Q: What surface of the target does this binder cover?

A: The target is a STAS/SEC14 domain-containing protein from Pontibacter. The binder, a nanobody, lies across helices and strands that present hydrophobic side chains alongside an acidic stretch. The structures and binding effects described here, however plausible, are computed rather than measured.

Q: The target sequence is: MNVYKSVSLEVSTGESHRRLLLRCRAKLNSIEFREGVVEALQHAEAHQIKQWLLDLREIGELDEEEEEWLQRYLFPCLMSKLGTGNYVAMVLSNRCYRNMEEQSGSFGLESYNEMVIIKVFCHLVDAESWLDGKEASQAS

The starting nanobody is: QLQLVESGGGLVQAGGSMRLSCAASRNVDYAEWGWHRQAPGKQRELVAKIFLSDTTYADSVKGRFTISRDNTKNTVYLQMNSLKVEDTAVYYCAALLYFFLKVYWGQGTQVTVSS

The predicted pose of the binder on its target:
Amino acid sequence: MNVYKSVSLEVSTGESHRRLLLRCRAKLNSIEFREGVVEALQHAEAHQIKQWLLDLREIGELDEEEEEWLQRYLFPCLMSKLGTGNYVAMVLSNRCYRNMEEQSGSFGLESYNEMVIIKVFCHLVDAESWLDGKEASQAS
Amino acid sequence: QLQLVESGGGLVQAGGSMRLSCAASRNVDYAEWGWHRQAPGKQRELVAKIFLSDTTYADSVKGRFTISRDNTKNTVYLQMNSLKVEDTAVYYCAALLYFFLKVYWGQGTQVTVSS
């Protein structure tokens, strides 16, 4: 199901409708990015979707305005609207993944928090497998 | 543009305590923060990290070091108790902005523990 679609950002649900898929393209447009993220968040709240798959392999660079927007708007909204148990799988290009690993070791590759658990991957299938394992864990 | 400035390092006797501070130039409340250290001739290693309210520590510092944050001051702290000579290193603050896919580093502050 398509939730938002533009040239630089596509937001859809997976086949189970329990996962949001965000795919970023090269030359990300900030208006499209913000619109798509807002639509994704509204959809997740309405449907209690707690799994996020962010395909960032083609994202390019975000500028500082978008980083500040995330800090001021997205995170406060996510925390207030979605509660605990949110899982975010981020898929980076192989180069970006290795750069993060080289700069900080495991520091930036996995985070744990009651509200949001974030893990970084360089292959889409590994991110999907990780999220699939969390569905089984959440069900039990 | 995000700048991180460490402070609070210096000389301390073994068994002593010290608190490091890392001030950010702007609000990054939803970043993952980390303290790393690099001893002479060794690779940089993670000491402690905090994301929102959840903390993780290296085994070598568990029970002795505490990471904390003050959101009103855009500052992260590392409280180091029961210091050992092997804790001697340059300590670096780091902040990870997940959606920005970038890690920011401070310049480092020297901690020297004398026996």

Numbering is sequential along each chain, not by an antibody scheme. Relative to the parent, meaning the best design so far, is the nanobody mutant Arg26Gly+Tyr30His predicted to be a tighter or a looser binder?

A: In CDR1, Arg26 forms salt bridges with target Glu64 and Glu67, while Tyr30 lies against target Gln71, Phe75, Pro76 and Met79. The prediction is looser. Gly26 has no lasting contact, and His30 keeps only Gln71. Lost charge pairing and reduced packing could both contribute.

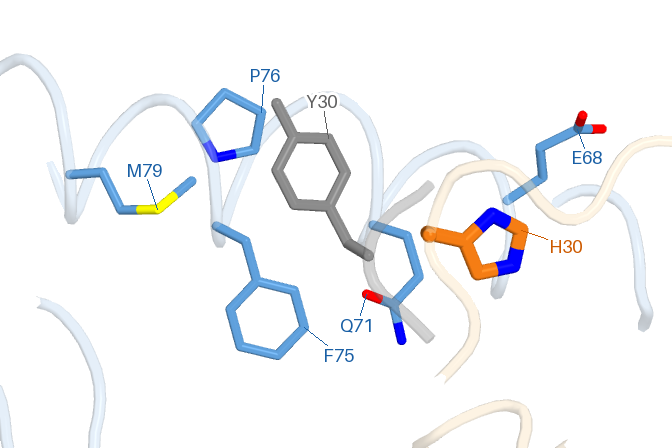
Tyr30His, with the old side chain gray and the new one orange, beside target Gln71, Phe75, Pro76 and Met79 in blue. Throughout, dashed lines are the polar contacts of just the one model drawn; the text goes by what most predictions agree on, which may be fewer bonds.

Q: Is Phe51Gln+Leu52Ser expected to enhance or reduce affinity?

A: In CDR2, Phe51 rests on target Ser111, Val116 and Ile118, and Leu52 on target Asn113. It is expected to reduce affinity sharply. No reliable bound arrangement emerges, perhaps because these target strands need hydrophobic cover.

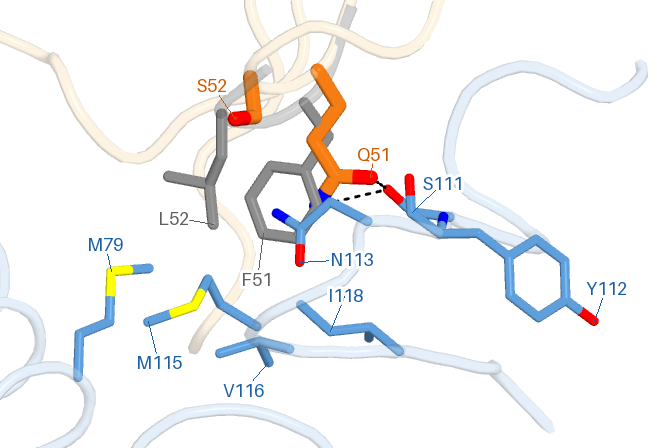
Phe51Gln+Leu52Ser beside target Ser111, Asn113, Val116 and Ile118.

Q: Does Ser53Gly+Ala94Val favor or disfavor binding?

A: Ser53 in CDR2 has no consistent partner, and Ala94 in CDR3 touches target Phe107. It is predicted to do neither, so the parent stays. Gly53 makes no stable contact and Val94 loses Phe107, suggesting that the alanine's contact matters little.

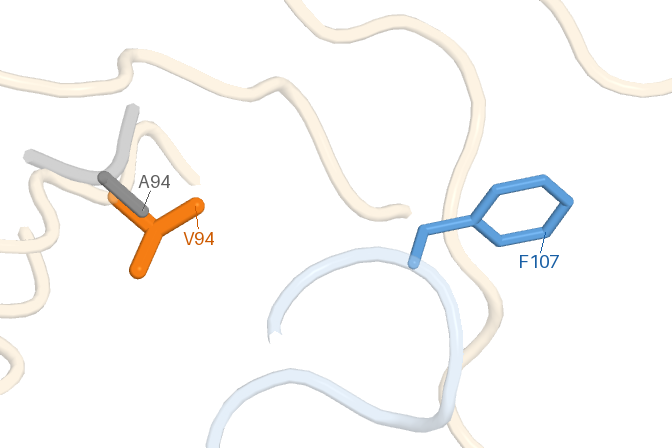
Ala94Val beside target Phe107.

Q: Does Phe51Arg+Phe100Tyr make the modelled binder stickier?

A: Phe51 covers the strand patch around target Val116, and Phe100 in CDR3 meets target Leu62, Asp63 and Glu67. The mutant is modelled as less sticky. Arg51 hydrogen-bonds to target Ser111 and the Val116 backbone, and Tyr100 adds contact with target Glu64. However, binder Tyr98 loses its bond to Ser111, and binder Arg26 its salt bridge to Glu67. The new interactions may not repay those displaced.

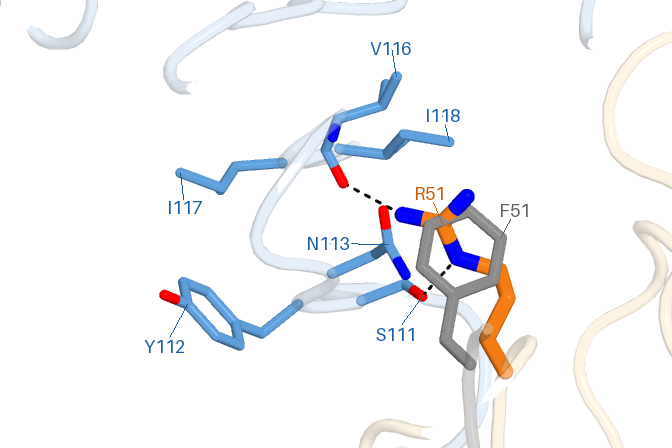
Phe51Arg beside target Ser111, Val116 and Ile118.

Q: How does binding shift, if at all, with Ala31Asn+Glu32Gln?

A: In CDR1, Ala31 grazes target Gln71, while Glu32 touches target Phe107 and hydrogen-bonds to Ser111. Predicted binding shifts upward, and this becomes the parent. Asn31 hydrogen-bonds to target Glu67 and Gln71. Gln32 keeps the old contacts and adds bonds to the target backbone at Phe107 and Glu110. Amide side chains can donate hydrogen bonds, unlike those of alanine or charged glutamate, so either mutation may help.

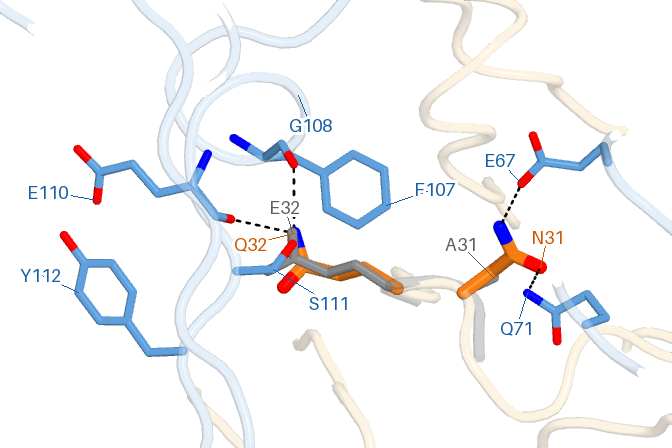
Ala31Asn+Glu32Gln beside target Glu67, Gln71, Phe107, Glu110 and Ser111.

Q: Is Leu52Tyr+Ala94Leu expected to strengthen binding?

A: Leu52 now touches target Met79 and Asn113, and Ala94 touches target Phe107. No, the pair is predicted to weaken binding greatly. Tyr52 keeps only Met79, Leu94 still meets Phe107, and binder Asn31 and Ser53 each lose a hydrogen bond. The bulkier side chains may push their neighbors out of register.

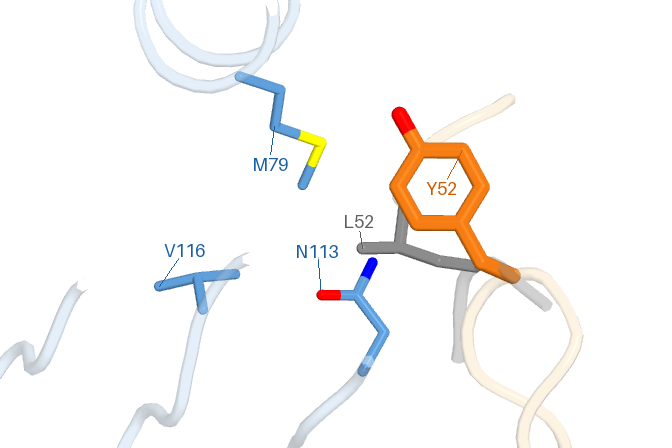
Leu52Tyr beside target Met79, Asn113 and Val116.

Q: Is Phe51Ile+Leu52Thr predicted to be tighter or looser than the parent?

A: Phe51 spans target Ser111, Tyr112, Asn113 and Val116, with Leu52 alongside on target Met79 and Asn113. The mutant is computed to be much looser. Ile51 reaches only Tyr112, Thr52 just brushes Asn113, and the binder shifts position. Since isoleucine is hydrophobic too, size and shape may matter at position 51.

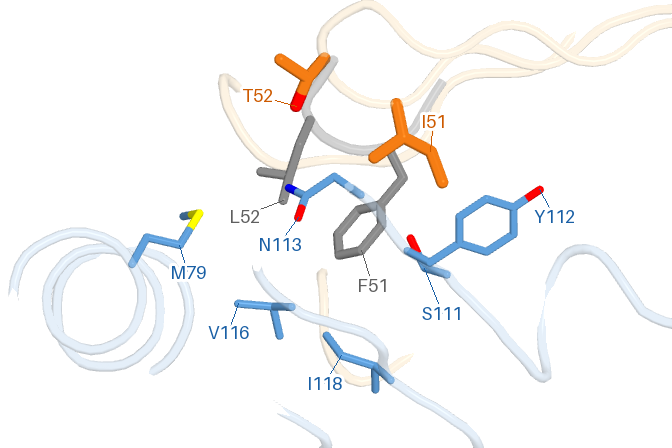
Phe51Ile+Leu52Thr beside target Met79, Tyr112, Asn113 and Val116.

Q: Should Phe51Thr+Ser53Gly enhance or reduce predicted affinity?

A: Phe51 covers that same patch, and in this parent Ser53 hydrogen-bonds to target Asn113. A large reduction is expected. Thr51 contacts only target Tyr112, bonding to its backbone, and Gly53 hardly reaches Asn113. Losing the ring is again a plausible cause, though glycine now removes a hydrogen bond too.

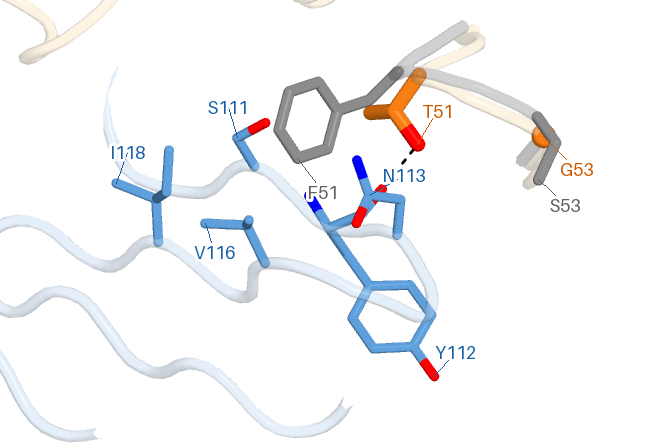
Phe51Thr+Ser53Gly beside target Tyr112, Asn113 and Val116.

Q: Would Lys49Tyr+Ala95Asn favor or disfavor binding?

A: Lys49 in CDR2 leans on target Phe107, which Ala95 in CDR3 only skims. The pair disfavors binding in the prediction. Both new residues contact Phe107 much as before, so the local contacts do not explain it. Hydrogen bonds lost elsewhere, to target Glu67 and Asn113, may contribute.

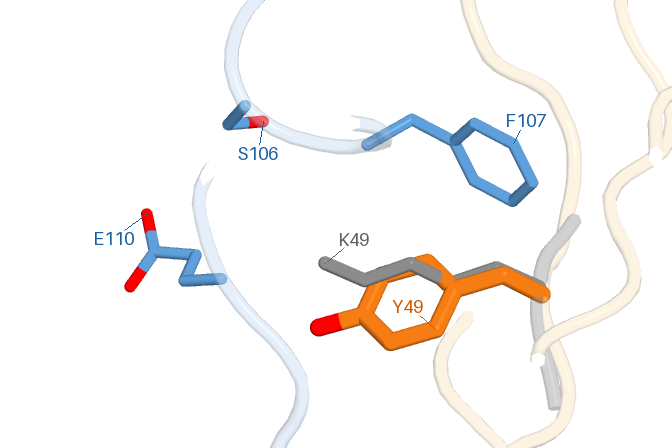
Lys49Tyr beside target Ser106, Phe107 and Glu110.

Q: Is the binder expected to be stickier with Arg26Gly+Tyr104Asp?

A: Arg26 lies against target Glu67 and Glu68, and Tyr104 in CDR3 hydrogen-bonds to target Glu64. No, it is predicted to be far less sticky, with no dependable placement on the target. Removing a positive charge and adding a negative one probably suits this acidic helix poorly.

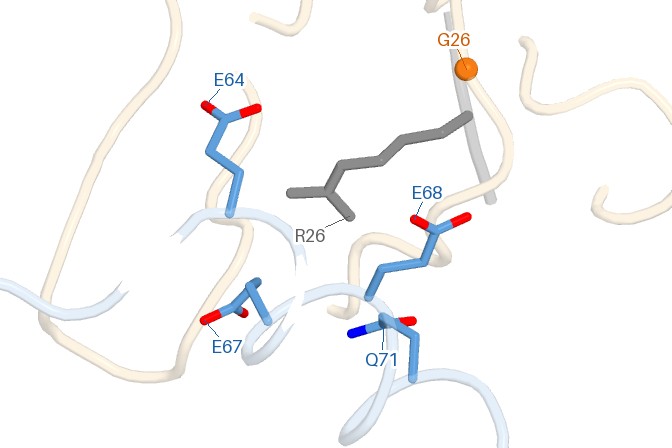
Arg26Gly, overlaid on the parent's pose, beside target Glu64, Glu67 and Glu68.

Q: Which way, if either, does binding move with Ser53Asp+Phe100Gln?

A: Ser53 bonds to target Asn113, while Phe100 lies along target Leu62, Asp63, Glu64 and Glu67. Computed binding moves upward, making this the parent. Asp53 still bonds to Asn113, and Gln100 stays against the acidic residues, its backbone bonding to Glu67. Binder Phe99 gains a backbone bond to target Leu62, and binder Arg26 a salt bridge to target Glu68. An amide may suit this polar stretch better than a phenyl ring, although neither mutation is tested alone.

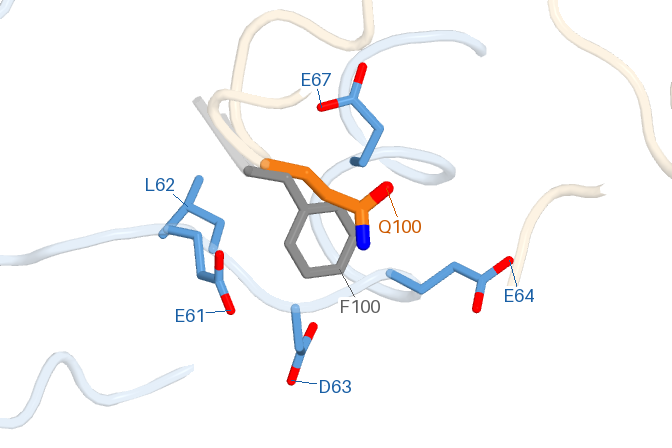
Phe100Gln beside target Leu62, Asp63, Glu64 and Glu67.

Q: Is Arg26Lys+Phe99His predicted to strengthen binding?

A: Arg26 pairs with target Glu64 and Glu68, and Phe99 in CDR3 nestles among target Leu54, Leu62, Leu70, Phe75 and Met90. No, much weaker binding is predicted, and the complex is too uncertain to assign contacts. Lysine preserves the charge, so polar histidine in a hydrophobic pocket is a natural suspect, but arginine's reach and shape could also matter.

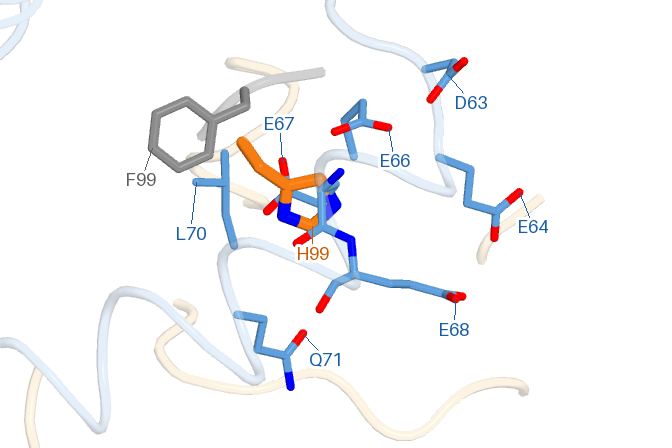
Phe99His, overlaid on the parent's pose, beside target Glu67, Leu70 and Gln71.

Q: Is Leu97Ser+Leu101Gln expected to give a tighter or a looser binder?

A: In CDR3, Leu97 touches target Glu67, and Leu101 touches target Gly60, Glu61, Leu92 and Cys96. The mutant is predicted to be tighter and becomes the parent. Ser97 still meets Glu67, while Gln101 keeps Leu92 and Cys96 and hydrogen-bonds to the backbone of target Leu56. The gain may come from that bond, from a more polar neighbor for Glu67, or both.

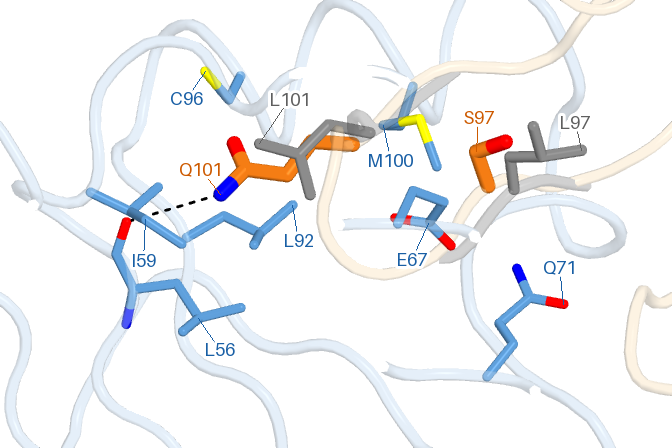
Leu97Ser+Leu101Gln beside target Leu56, Glu67, Leu92 and Cys96.

Q: Is Phe51Trp+Leu52Ile expected to raise or lower affinity?

A: Phe51 covers target Ser111, Tyr112, Asn113, Val116 and Ile118, and Leu52 meets target Met79 and Asn113. It is expected to do neither, so the parent stays. Trp51 keeps the whole patch and adds target Phe75, while Ile52 retains only Met79. A larger aromatic ring seems tolerated, though gains and losses could be cancelling.

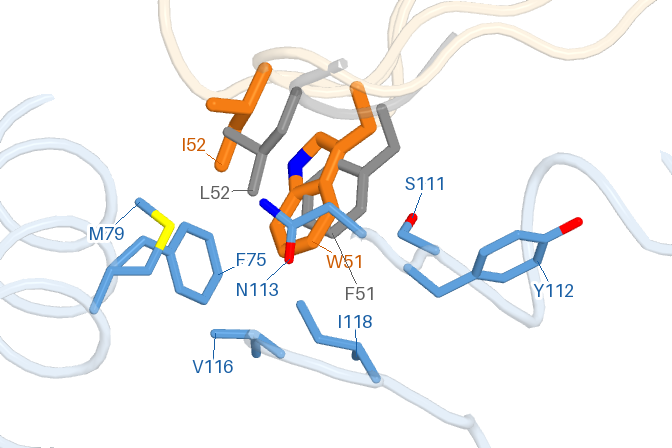
Phe51Trp+Leu52Ile beside target Phe75, Met79, Asn113 and Val116.

Q: Does Phe51Trp+Leu96Val favor or disfavor binding?

A: Phe51 has those same partners, and Leu96 in CDR3 rests on target Phe107 and Gly108. Modelled binding is about unchanged, and the parent is kept. Val96 preserves both contacts, while Trp51 again reaches target Phe75 and here bonds to the Val116 backbone. Phenylalanine may already supply what this patch needs.

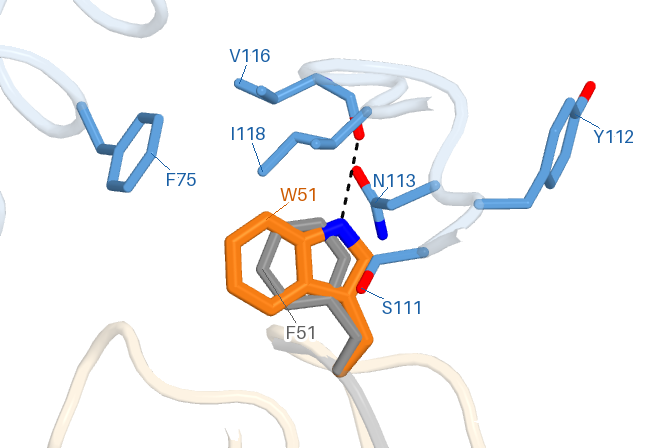
Phe51Trp beside target Phe75, Ser111, Val116 and Ile118.

Q: Which design is best overall?

A: The one carrying Ala31Asn+Glu32Gln+Ser53Asp+Leu97Ser+Phe100Gln+Leu101Gln, which is predicted to bind far better than the start, with a confidently modelled interface.

Its sequence is: QLQLVESGGGLVQAGGSMRLSCAASRNVDYNQWGWHRQAPGKQRELVAKIFLDDTTYADSVKGRFTISRDNTKNTVYLQMNSLKVEDTAVYYCAALSYFQQKVYWGQGTQVTVSS

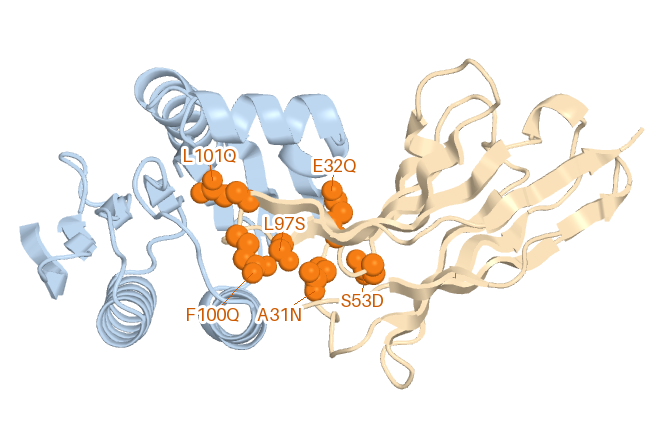
The whole final complex, with the target pale blue, the binder pale orange and the side chains that differ from the start as orange spheres.

Q: What does this target want from a binder?

A: The predictions favor aromatic rings on its hydrophobic patches: binder Tyr30 over target Phe75 and Met79, phenylalanine or tryptophan at binder position 51 over target Val116 and Ile118, and binder Tyr98 and Phe99 near target Met90. Leucine or isoleucine appears to suit binder position 52.

Around those rings they favor polar side chains, with amides at binder positions 31, 32, 100 and 101, aspartate at 53 and serine at 97. Binder Arg26 and Tyr104 complement the acidic helix at target Glu64.

They disfavor nonaromatic replacements at binder position 51, histidine at 30 or 99, extra bulk at 52 and 94 together, and a more negative surface facing that helix. Because the mutations come in pairs, each single-position preference remains an inference.